# Mutating a nanobody against a fatty acid-binding protein

Our target is fatty acid-binding protein 1-like, from Hyposmocoma kahamanoa.

Target sequence: MAYFGKEFKLDRQENYDGFVNFVYDGVADEQYRQALIADKPTMKLIKSGDGYAWCCTKADKSTHEERFVPGVEYDEVIGGKNAKHTTTVDGNVFTKVTKFPEGNITIKKEFKDNELVITYTCTKWEGTAVRYFKA

Starting nanobody, numbered sequentially along the chain: QVQLQESGGGLVQPGGSLRLSCAASGSVFSIVIMGWYRQVPGKERELVATITTAGRTDFADSARGRFTISRGNAKNTVYLQMNNLKPEDTAVYYCWSEEHLFEPGNTWGQGTQVTVSS

Folding the sequences together gives this model.
């Protein structure tokens, strides 16, 4: 409602370096991981057809878009691995689960007033990462 | 945005070799995986090889042992060395890049033709 089409800019983050280092271990070099951790993206959610699209603008102004239909799983091959994505919606909470053969990554996006809070967890990682975005 | 430009395709006899190159430009530091797919008309694109920024490589069974993949010193160029080429390797070869492991973010080149015939 009030958050559709609204831009939310990264304000602060907690333990996002832990999440990135765990998920990208053995895949990404230090330069890539540091660039990802240091990025200050802008996030926007829009309605798109029967579903939604997340629009992300990175600090270098490059953009990307992720479309989804709530509850509808879709497949993607990432780096030679088969991944399955599903986003569920419960009120102002958008939860994406990405399933790999070896485990899951869960990204929970919650709108609170003029704030977007994104929480990251994954299988076998004992930590939790949080990123806070303000409108 | 990432742009990918392939080169090195062409006509080669069976048993010959070709080296494909792919140069990335734009937001190149956001790339985590680069690689090659190929497509024969009327068929789906199939993976050939990938390489990550940490240097990890993966190959399709059809390429393993005959092809190698590497990155240039600046890590914005990827090379596919194809040896002992066979007629069934004839296809359009596409450079491909991925920006994320858990979000959409891939880019395709326009393709380069490889033809293996006597």
């Amino acid at each position: 409602m009030a958050y559709f089409g609204k831009e939310f800019k990264l304000d602060r983050q907690e333990n996002y370096d832990g999440f990135v280092n765990f998920v990208y271990d053995g895949v990404a070099d230090e330069q890539y991981r540091q660039a990802l951790i240091a990025d200050k993206p802008t996030m926007k959610l829009i309605k798109s057809g029967d579903g939604y699209a997340w629009c992300c603008t990175k600090a270098d102004k490059s953009t990307h878009e992720e479309r989804f239909v709530p509850g509808v799983e879709y497949d993607e091959v990432i780096g030679g691995k088969n991944a399955k994505h599903t986003t569920t919606v419960d009120g102002n909470v958008f939860t994406k689960v990405t399933k790999f053969p070896e485990g899951n990554i869960t990204i929970k996006k919650e709108f609170k007033d003029n704030e977007l809070v994104i929480t990251y967890t994954c299988t076998k990682w004992e930590g939790t990462a949080v990123r806070y975005f303000k409108a | 945005q990432v742009q990918l430009q392939e080169s090195g395709g062409g006509l080669v006899q069976p048993g010959g070799s070709l080296r494909l190159s792919c140069a990335a430009s734009g937001s190149v530091f956001s790339i985590v995986i680069m690689g090659w797919y190929r497509q024969v008309p009327g068929k789906e694109r199939e993976l050939v090889a990938t390489i990550t920024t940490a240097g990890r490589t993966d190959f399709a069974d059809s390429a393993r042992g005959r092809f190698t993949i590497s990155r240039g010193n600046a890590k914005n160029t990827v090379y596919l060395q194809m040896n002992n080429l066979k007629p069934e390797d004839t296809a359009v070869y596409y450079c491909w890049s991925e920006e994320h492991l858990f979000e959409p973010g891939n880019t395709w080149g326009q393709g380069t033709q490889v033809t293996v015939s006597s």

Every structure and binding outcome here is a computed prediction, and none comes from an experiment.

## Step 1: Phe102 to Val and Pro104 to Arg

We begin with two mutations in the binder's CDR3 loop, Phe102 to Val and Pro104 to Arg. Phe102 sits among the target's Phe19, Val23, Tyr24, Ile105 and Ile107, while Pro104 rests on its Glu66.

The calculation strongly disfavors the pair, so the starting nanobody remains our working design. No reliable binding pose emerges. Valine may be too small for that hydrophobic pocket, though arginine could also be responsible.

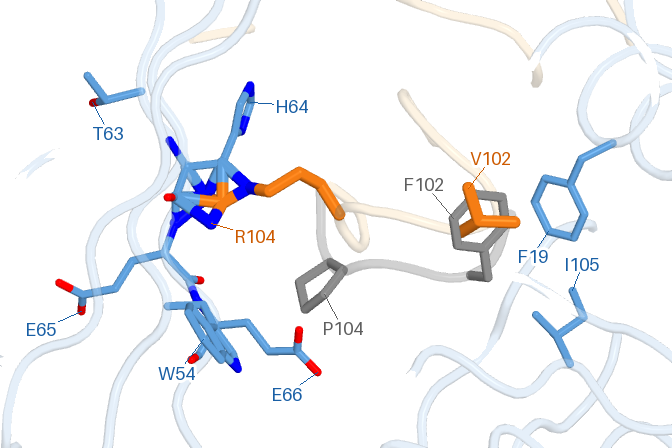
Phe102 to Val and Pro104 to Arg near target Phe19, Glu66 and Ile105, with old side chains gray, new ones orange and target residues blue. In every panel, a dashed line is a polar contact in that particular model; the discussion ignores those that don't recur across predictions.

## Step 2: Val32 to Ile and Arg56 to Glu

In CDR1, Val32, which touches target Tyr24, Ala28 and Tyr32, becomes Ile. In CDR2, Arg56, close to the like-charged target Lys81, becomes Glu.

This combination is disfavored. Ile32 adds target Val27 to its partners and Glu56 meets target Gly26, but the salt bridge from binder Glu99 to target Lys58 disappears. Such shifts may outweigh the relief of charge repulsion.

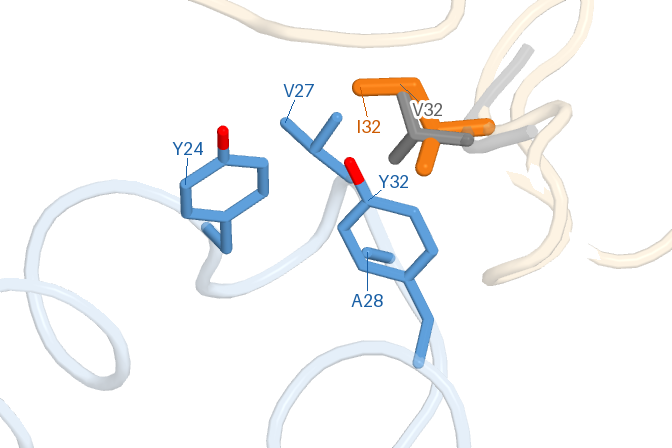
Val32 to Ile among target Tyr24, Val27, Ala28 and Tyr32.

## Step 3: Phe29 to Ile

Now consider CDR1's Phe29, which lies against Gln31 on a target helix and changes to Ile.

The calculation favors this mutation, and it joins the working design. Ile29 keeps the Gln31 contact, while binder Leu101 loses target Ile78. A compact hydrophobic side chain may fit the helix more comfortably, but the contacts alone don't explain the gain.

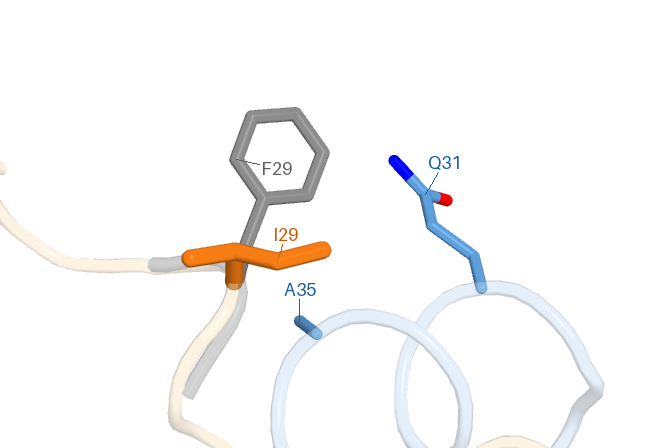
Phe29 to Ile beside target Gln31 and Ala35.

## Step 4: Ser27 to Met and Pro104 to Phe

CDR1's Ser27, hydrogen-bonded to target Asp60, becomes Met. Binder Pro104, now against target Glu66 and Glu76, becomes Phe.

The pair is heavily disfavored, and the nanobody cannot be placed with confidence. Methionine lacks serine's hydroxyl, and an aromatic ring may suit the acidic patch poorly. We cannot separate the two effects.

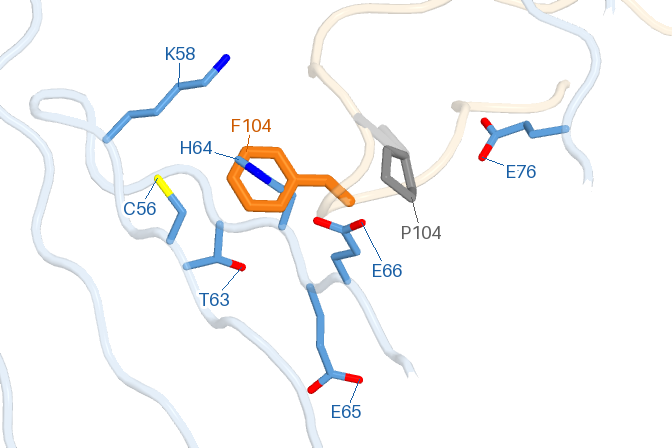
Pro104 to Phe, overlaid on the earlier design's pose, near target His64, Glu66 and Glu76.

## Step 5: Leu101 to Gly

CDR3's Leu101 changes to Gly. Its side chain nestles against target Val23, Tyr24 and Val27, and its backbone hydrogen-bonds to that tyrosine.

Glycine is disfavored by a wide margin. The backbone bond survives, but the packing is gone, and new contacts elsewhere don't compensate. We can infer that leucine's hydrophobic bulk matters, although a more flexible loop may add to the cost.

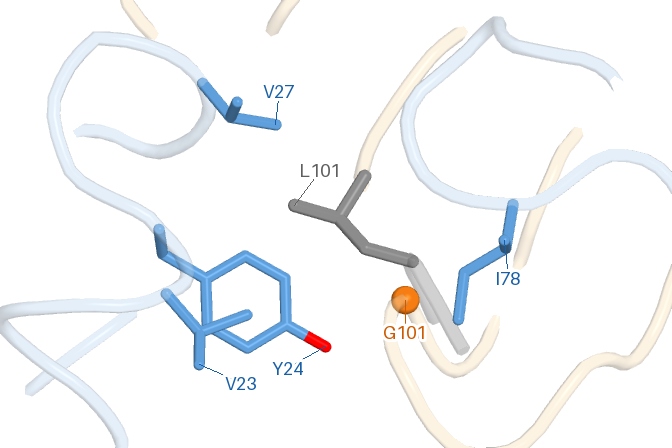
Leu101 to Gly with target Val23, Tyr24, Val27 and Ile78.

## Step 6: Ala54 to Asn

Over in CDR2, Ala54 becomes Asn. The alanine shares a backbone hydrogen bond with target Val27 and tucks against both Val27 and Ala28.

The calculation strongly disfavors the mutation. Asn54 keeps the bond but trades target Ala28 for Asp29, and binder Phe102 loses target Val23. Where backbones approach this closely, a larger polar side chain is probably hard to accommodate.

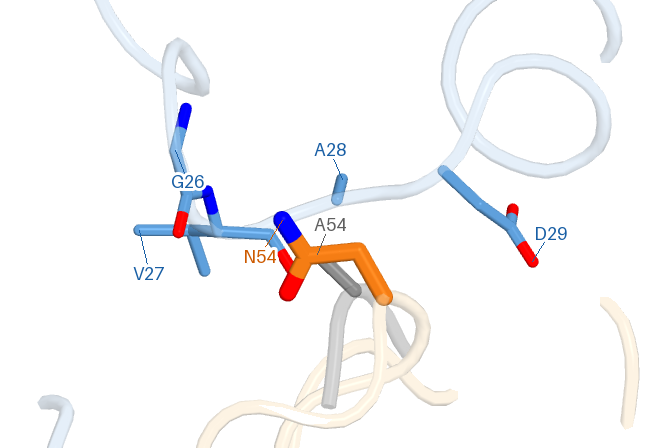
Ala54 to Asn along target Gly26, Val27, Ala28 and Asp29.

## Step 7: Phe102 to Met and Pro104 to Phe

Here the binder's pocket-filling Phe102 becomes Met, and Pro104, beside target Glu66 and Glu76, becomes Phe.

The result is sharply disfavored. Met102 retains target Phe19, Val23 and Ile105 but misses Tyr24 and Ile107, while Phe104 turns to target Cys56, Lys58 and His64. Binder Leu101 also loses packing. The pocket may prefer a ring, or the bulk at position 104 may displace the loop.

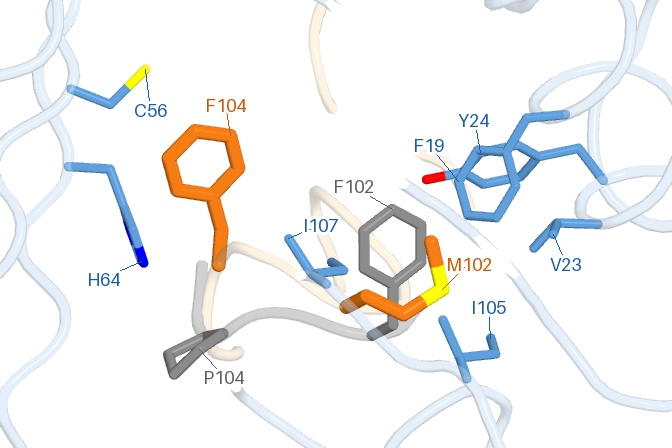
Phe102 to Met and Pro104 to Phe amid target Phe19, Tyr24, Cys56 and His64.

## Step 8: Glu99 to Ser and His100 to Asn

CDR3's Glu99, salt-bridged to target Lys58 and bonded through its backbone to target Tyr32, becomes Ser. Its neighbor His100, which only grazes target Tyr24, Tyr32, Lys58 and Ile78, becomes Asn.

Together they are strongly disfavored. Ser99 keeps the backbone bond and Asn100 hydrogen-bonds to target Tyr24, but the salt bridge is lost. The shorter reach of either side chain could matter as much as the charge.

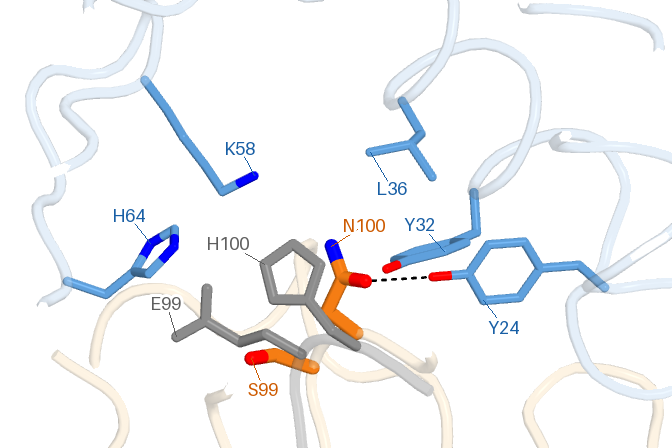
Glu99 to Ser and His100 to Asn near target Tyr24, Tyr32 and Lys58.

## Step 9: Ile29 to Ser and Pro104 to Gly

Two binder residues shrink. Ile29, on target Gln31, becomes Ser, and Pro104, on target Glu66 and Glu76, becomes Gly.

The calculation heavily disfavors this variant. Ser29 merely brushes target Tyr32 and Asp60, and Gly104 hardly reaches target His64 and Glu76. Lost packing is a plausible cause, but this step cannot tell us at which site.

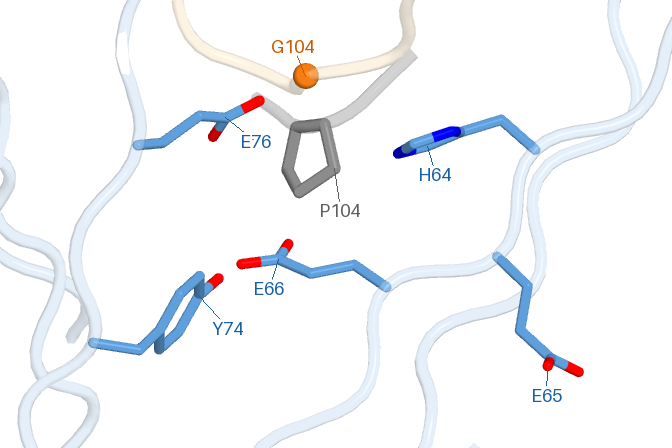
Pro104 to Gly near target His64, Glu66 and Glu76.

## Step 10: Leu101 to Ile and Phe102 to Lys

Binder Leu101, against target Val23, Tyr24 and Val27, becomes Ile. Phe102, in the adjoining hydrophobic pocket, becomes Lys.

These mutations are strongly disfavored, leaving no dependable pose. Burying a charge among nonpolar residues is usually expensive, so lysine is the natural suspect, though isoleucine's different branching may contribute.

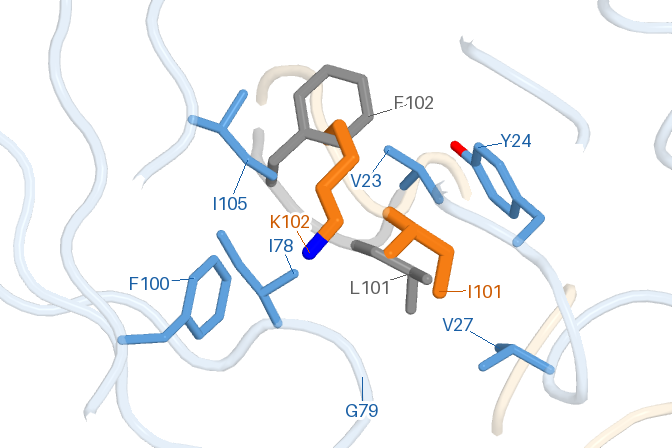
Leu101 to Ile and Phe102 to Lys with target Val23, Tyr24, Val27 and Ile105.

## Step 11: Glu99 to Tyr and Gly105 to Thr

Staying in CDR3, Glu99, the partner of target Lys58, changes to Tyr. Gly105, in faint contact with target Glu76, changes to Thr.

The pair is disfavored by a large margin, and its placement is uncertain. A rigid ring might crowd position 99, or threonine might restrict a bend that glycine allows.

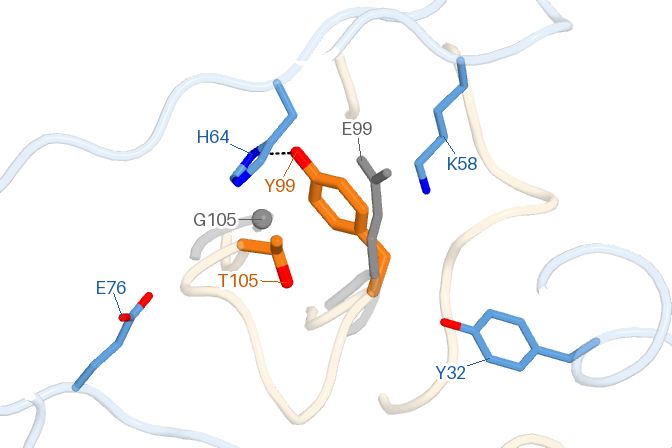
Glu99 to Tyr and Gly105 to Thr near target Tyr32, Lys58, His64 and Glu76.

## Step 12: Ile29 to Asp and Gly105 to Met

Binder Ile29, resting on target Gln31, becomes Asp, while binder Gly105, just within reach of target Glu76, becomes Met.

The calculation sharply disfavors them and offers no trustworthy complex to inspect. The cause could be a charge where a nonpolar side chain sat, or the loss of glycine, which this step shares with the previous one.

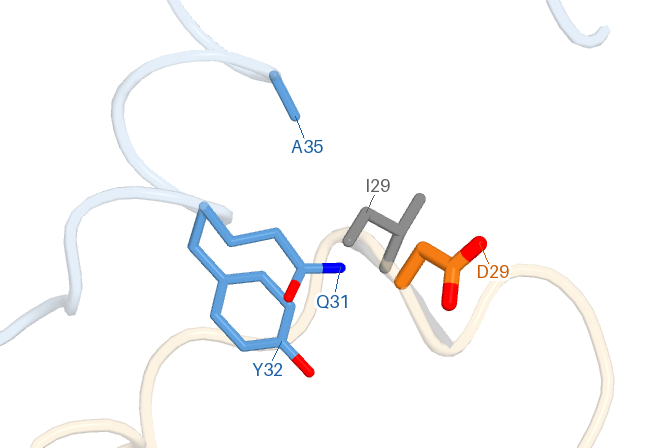
Ile29 to Asp beside target Gln31, Tyr32 and Ala35.

## Step 13: Ser27 to Gln

Back in CDR1, Ser27, with its hydrogen bond to target Asp60, becomes Gln.

This mutation is disfavored. Gln27 only skims target Asp60 and Ser62, and the bond is gone. Glutamine can also donate hydrogen bonds, so serine's advantage probably lies in its short length.

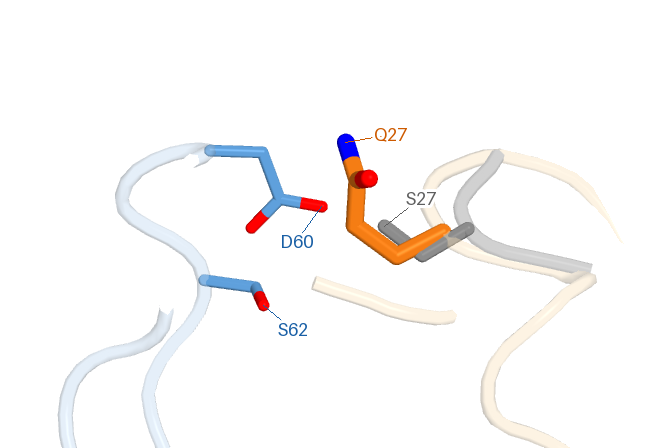
Ser27 to Gln next to target Asp60 and Ser62.

## Step 14: Glu98 to Ile and Asn106 to Gln

CDR3's Glu98, which touches target Ile78 and sits near the negatively charged target Glu76, becomes Ile. Binder Asn106, in marginal contact with Glu76, becomes Gln.

The pair is favored by the calculation, and both mutations enter the working design. Ile98 lies against target Gly79, and Gln106 against target Val77. Removing repulsion and improving the fit along this target loop may each help, though neither mutation is tested alone.

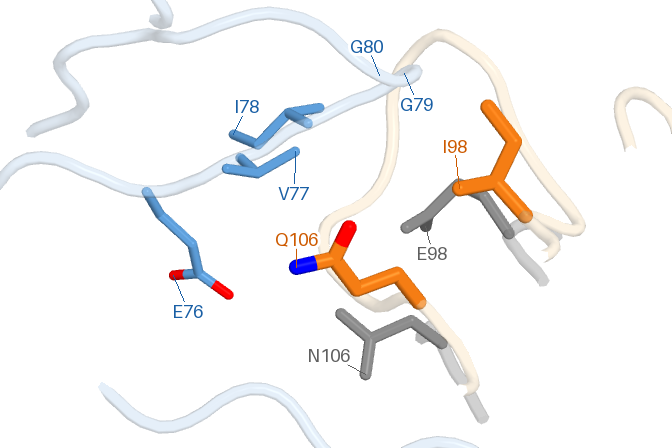
Glu98 to Ile and Asn106 to Gln along target Glu76, Val77, Ile78 and Gly79.

## Step 15: Thr53 to Ile and Phe102 to Trp

CDR2's Thr53, hydrogen-bonded to the backbone of target Asp29, becomes Ile. Binder Phe102, currently against target Phe19, Tyr24 and Ile105, becomes Trp.

This variant is heavily disfavored, with no convincing bound arrangement. Isoleucine has no hydroxyl to offer, and tryptophan may overfill the pocket. Either could account for the result.

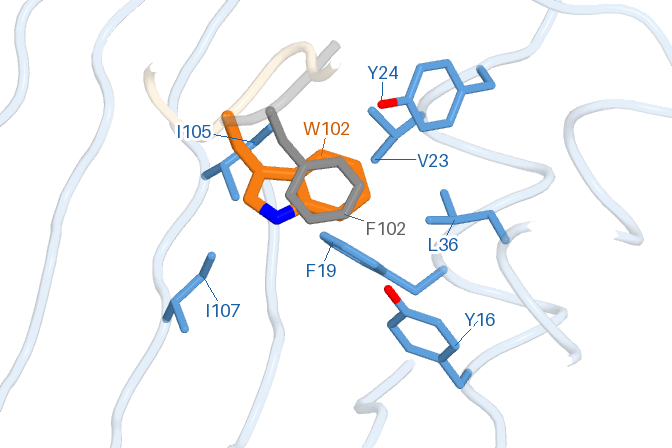
Phe102 to Trp among target Phe19, Tyr24, Ile105 and Ile107.

## Step 16: Glu99 to Met

Binder Glu99 changes to Met. In the working design, this glutamate now hydrogen-bonds to target His64, with its backbone still bonded to target Tyr32.

The calculation is essentially indifferent, so the working design stays as it is. Met99 keeps the backbone bond, binder Glu103 takes up a bond to His64, and Ile98 gains target Ile78. In this setting, the charge at position 99 seems dispensable.

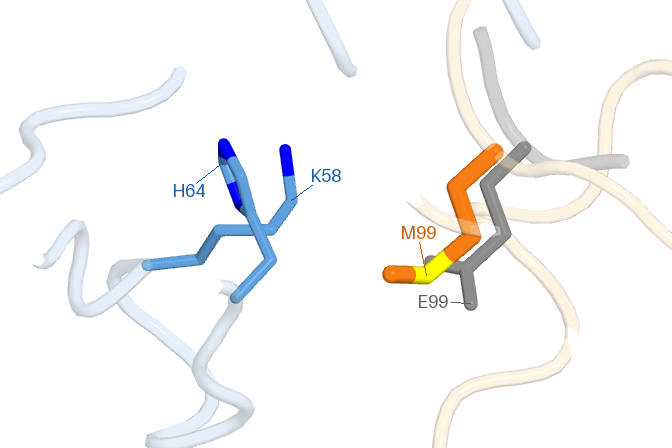
Glu99 to Met near target Lys58 and His64.

## Step 17: Glu99 to Met and Pro104 to Gly

Glu99 to Met now comes together with Pro104 to Gly. The glutamate bonds to target His64 and Tyr32, and the proline touches target Glu66, Glu76 and Ile78.

The calculation favors this combination, and both mutations are carried forward. Met99 settles against His64, which Gly104 only grazes. In CDR1, Ser27 gains a hydrogen bond to target Ser62, Ile29 reaches target Ala35, and Ser30 meets target Lys58.

Since Met99 alone makes little difference, glycine appears to tip the balance here, perhaps by letting the loop relax. The same glycine is part of the disfavored step 9, where Ser29 or the different surrounding sequence may be the problem.

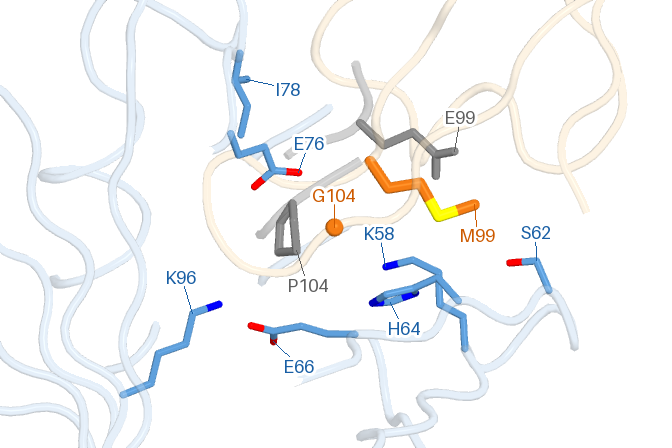
Glu99 to Met and Pro104 to Gly with target Lys58, His64, Glu66 and Glu76.

## Step 18: Thr50 to His and Gly104 to Glu

CDR2's Thr50, against target Gly79, becomes His. Binder Gly104, lightly touching target His64, becomes Glu.

The pair is strongly disfavored. His50 keeps the Gly79 contact and Glu104's backbone bonds to His64, but CDR1 loses its bond to target Asp60 and its packing on Ala35 and Lys58. An added charge near the target's glutamates, or the larger histidine, may shift the nanobody.

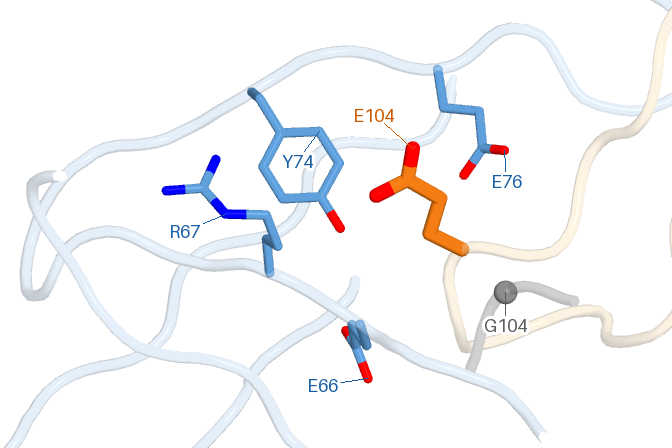
Gly104 to Glu near target Glu66, Arg67, Tyr74 and Glu76.

## The resulting design

The best design comes from step 17 and carries Phe29 to Ile, Glu98 to Ile, Glu99 to Met, Pro104 to Gly and Asn106 to Gln. The calculation strongly favors it over the start and predicts its interface with confidence.

Final sequence: QVQLQESGGGLVQPGGSLRLSCAASGSVISIVIMGWYRQVPGKERELVATITTAGRTDFADSARGRFTISRGNAKNTVYLQMNNLKPEDTAVYYCWSIMHLFEGGQTWGQGTQVTVSS

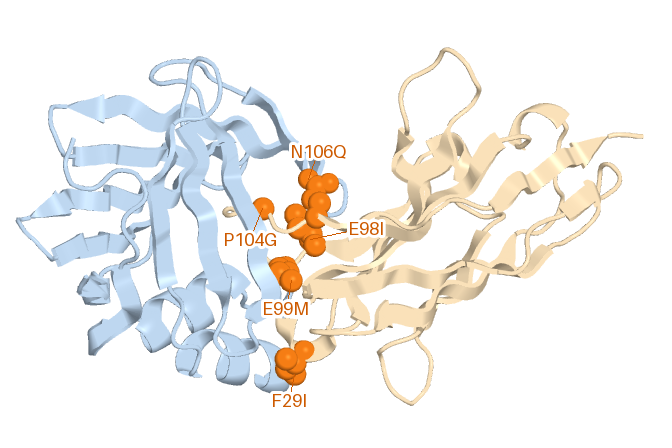
The whole final complex, with the target pale blue, the binder pale orange and side chains that differ from the start as orange spheres.

## What this target wants from a binder

The predictions favor a hydrophobic CDR3 anchor, with Leu101 against target Tyr24 and Val27, and Phe102 among target Phe19, Val23, Tyr24, Ile105 and Ile107. Every replacement of Phe102 is strongly disfavored, although each comes with another mutation.

Around that anchor, they favor a short hydrogen-bonding side chain at binder position 27, a compact hydrophobic one at 29 and a small one at 54. Nonpolar Ile98 and polar Gln106 are favored together along the target's Glu76 to Gly79 stretch, as is long, flexible Met99 on target His64 when paired with Gly104.

The predictions argue against stripping the side chain from Leu101 or enlarging Ser27 or Ala54. More tentatively, because the evidence comes from paired mutations, they discourage charge at binder positions 29 and 102, bulk or charge at 104, and replacing Thr53 or Gly105.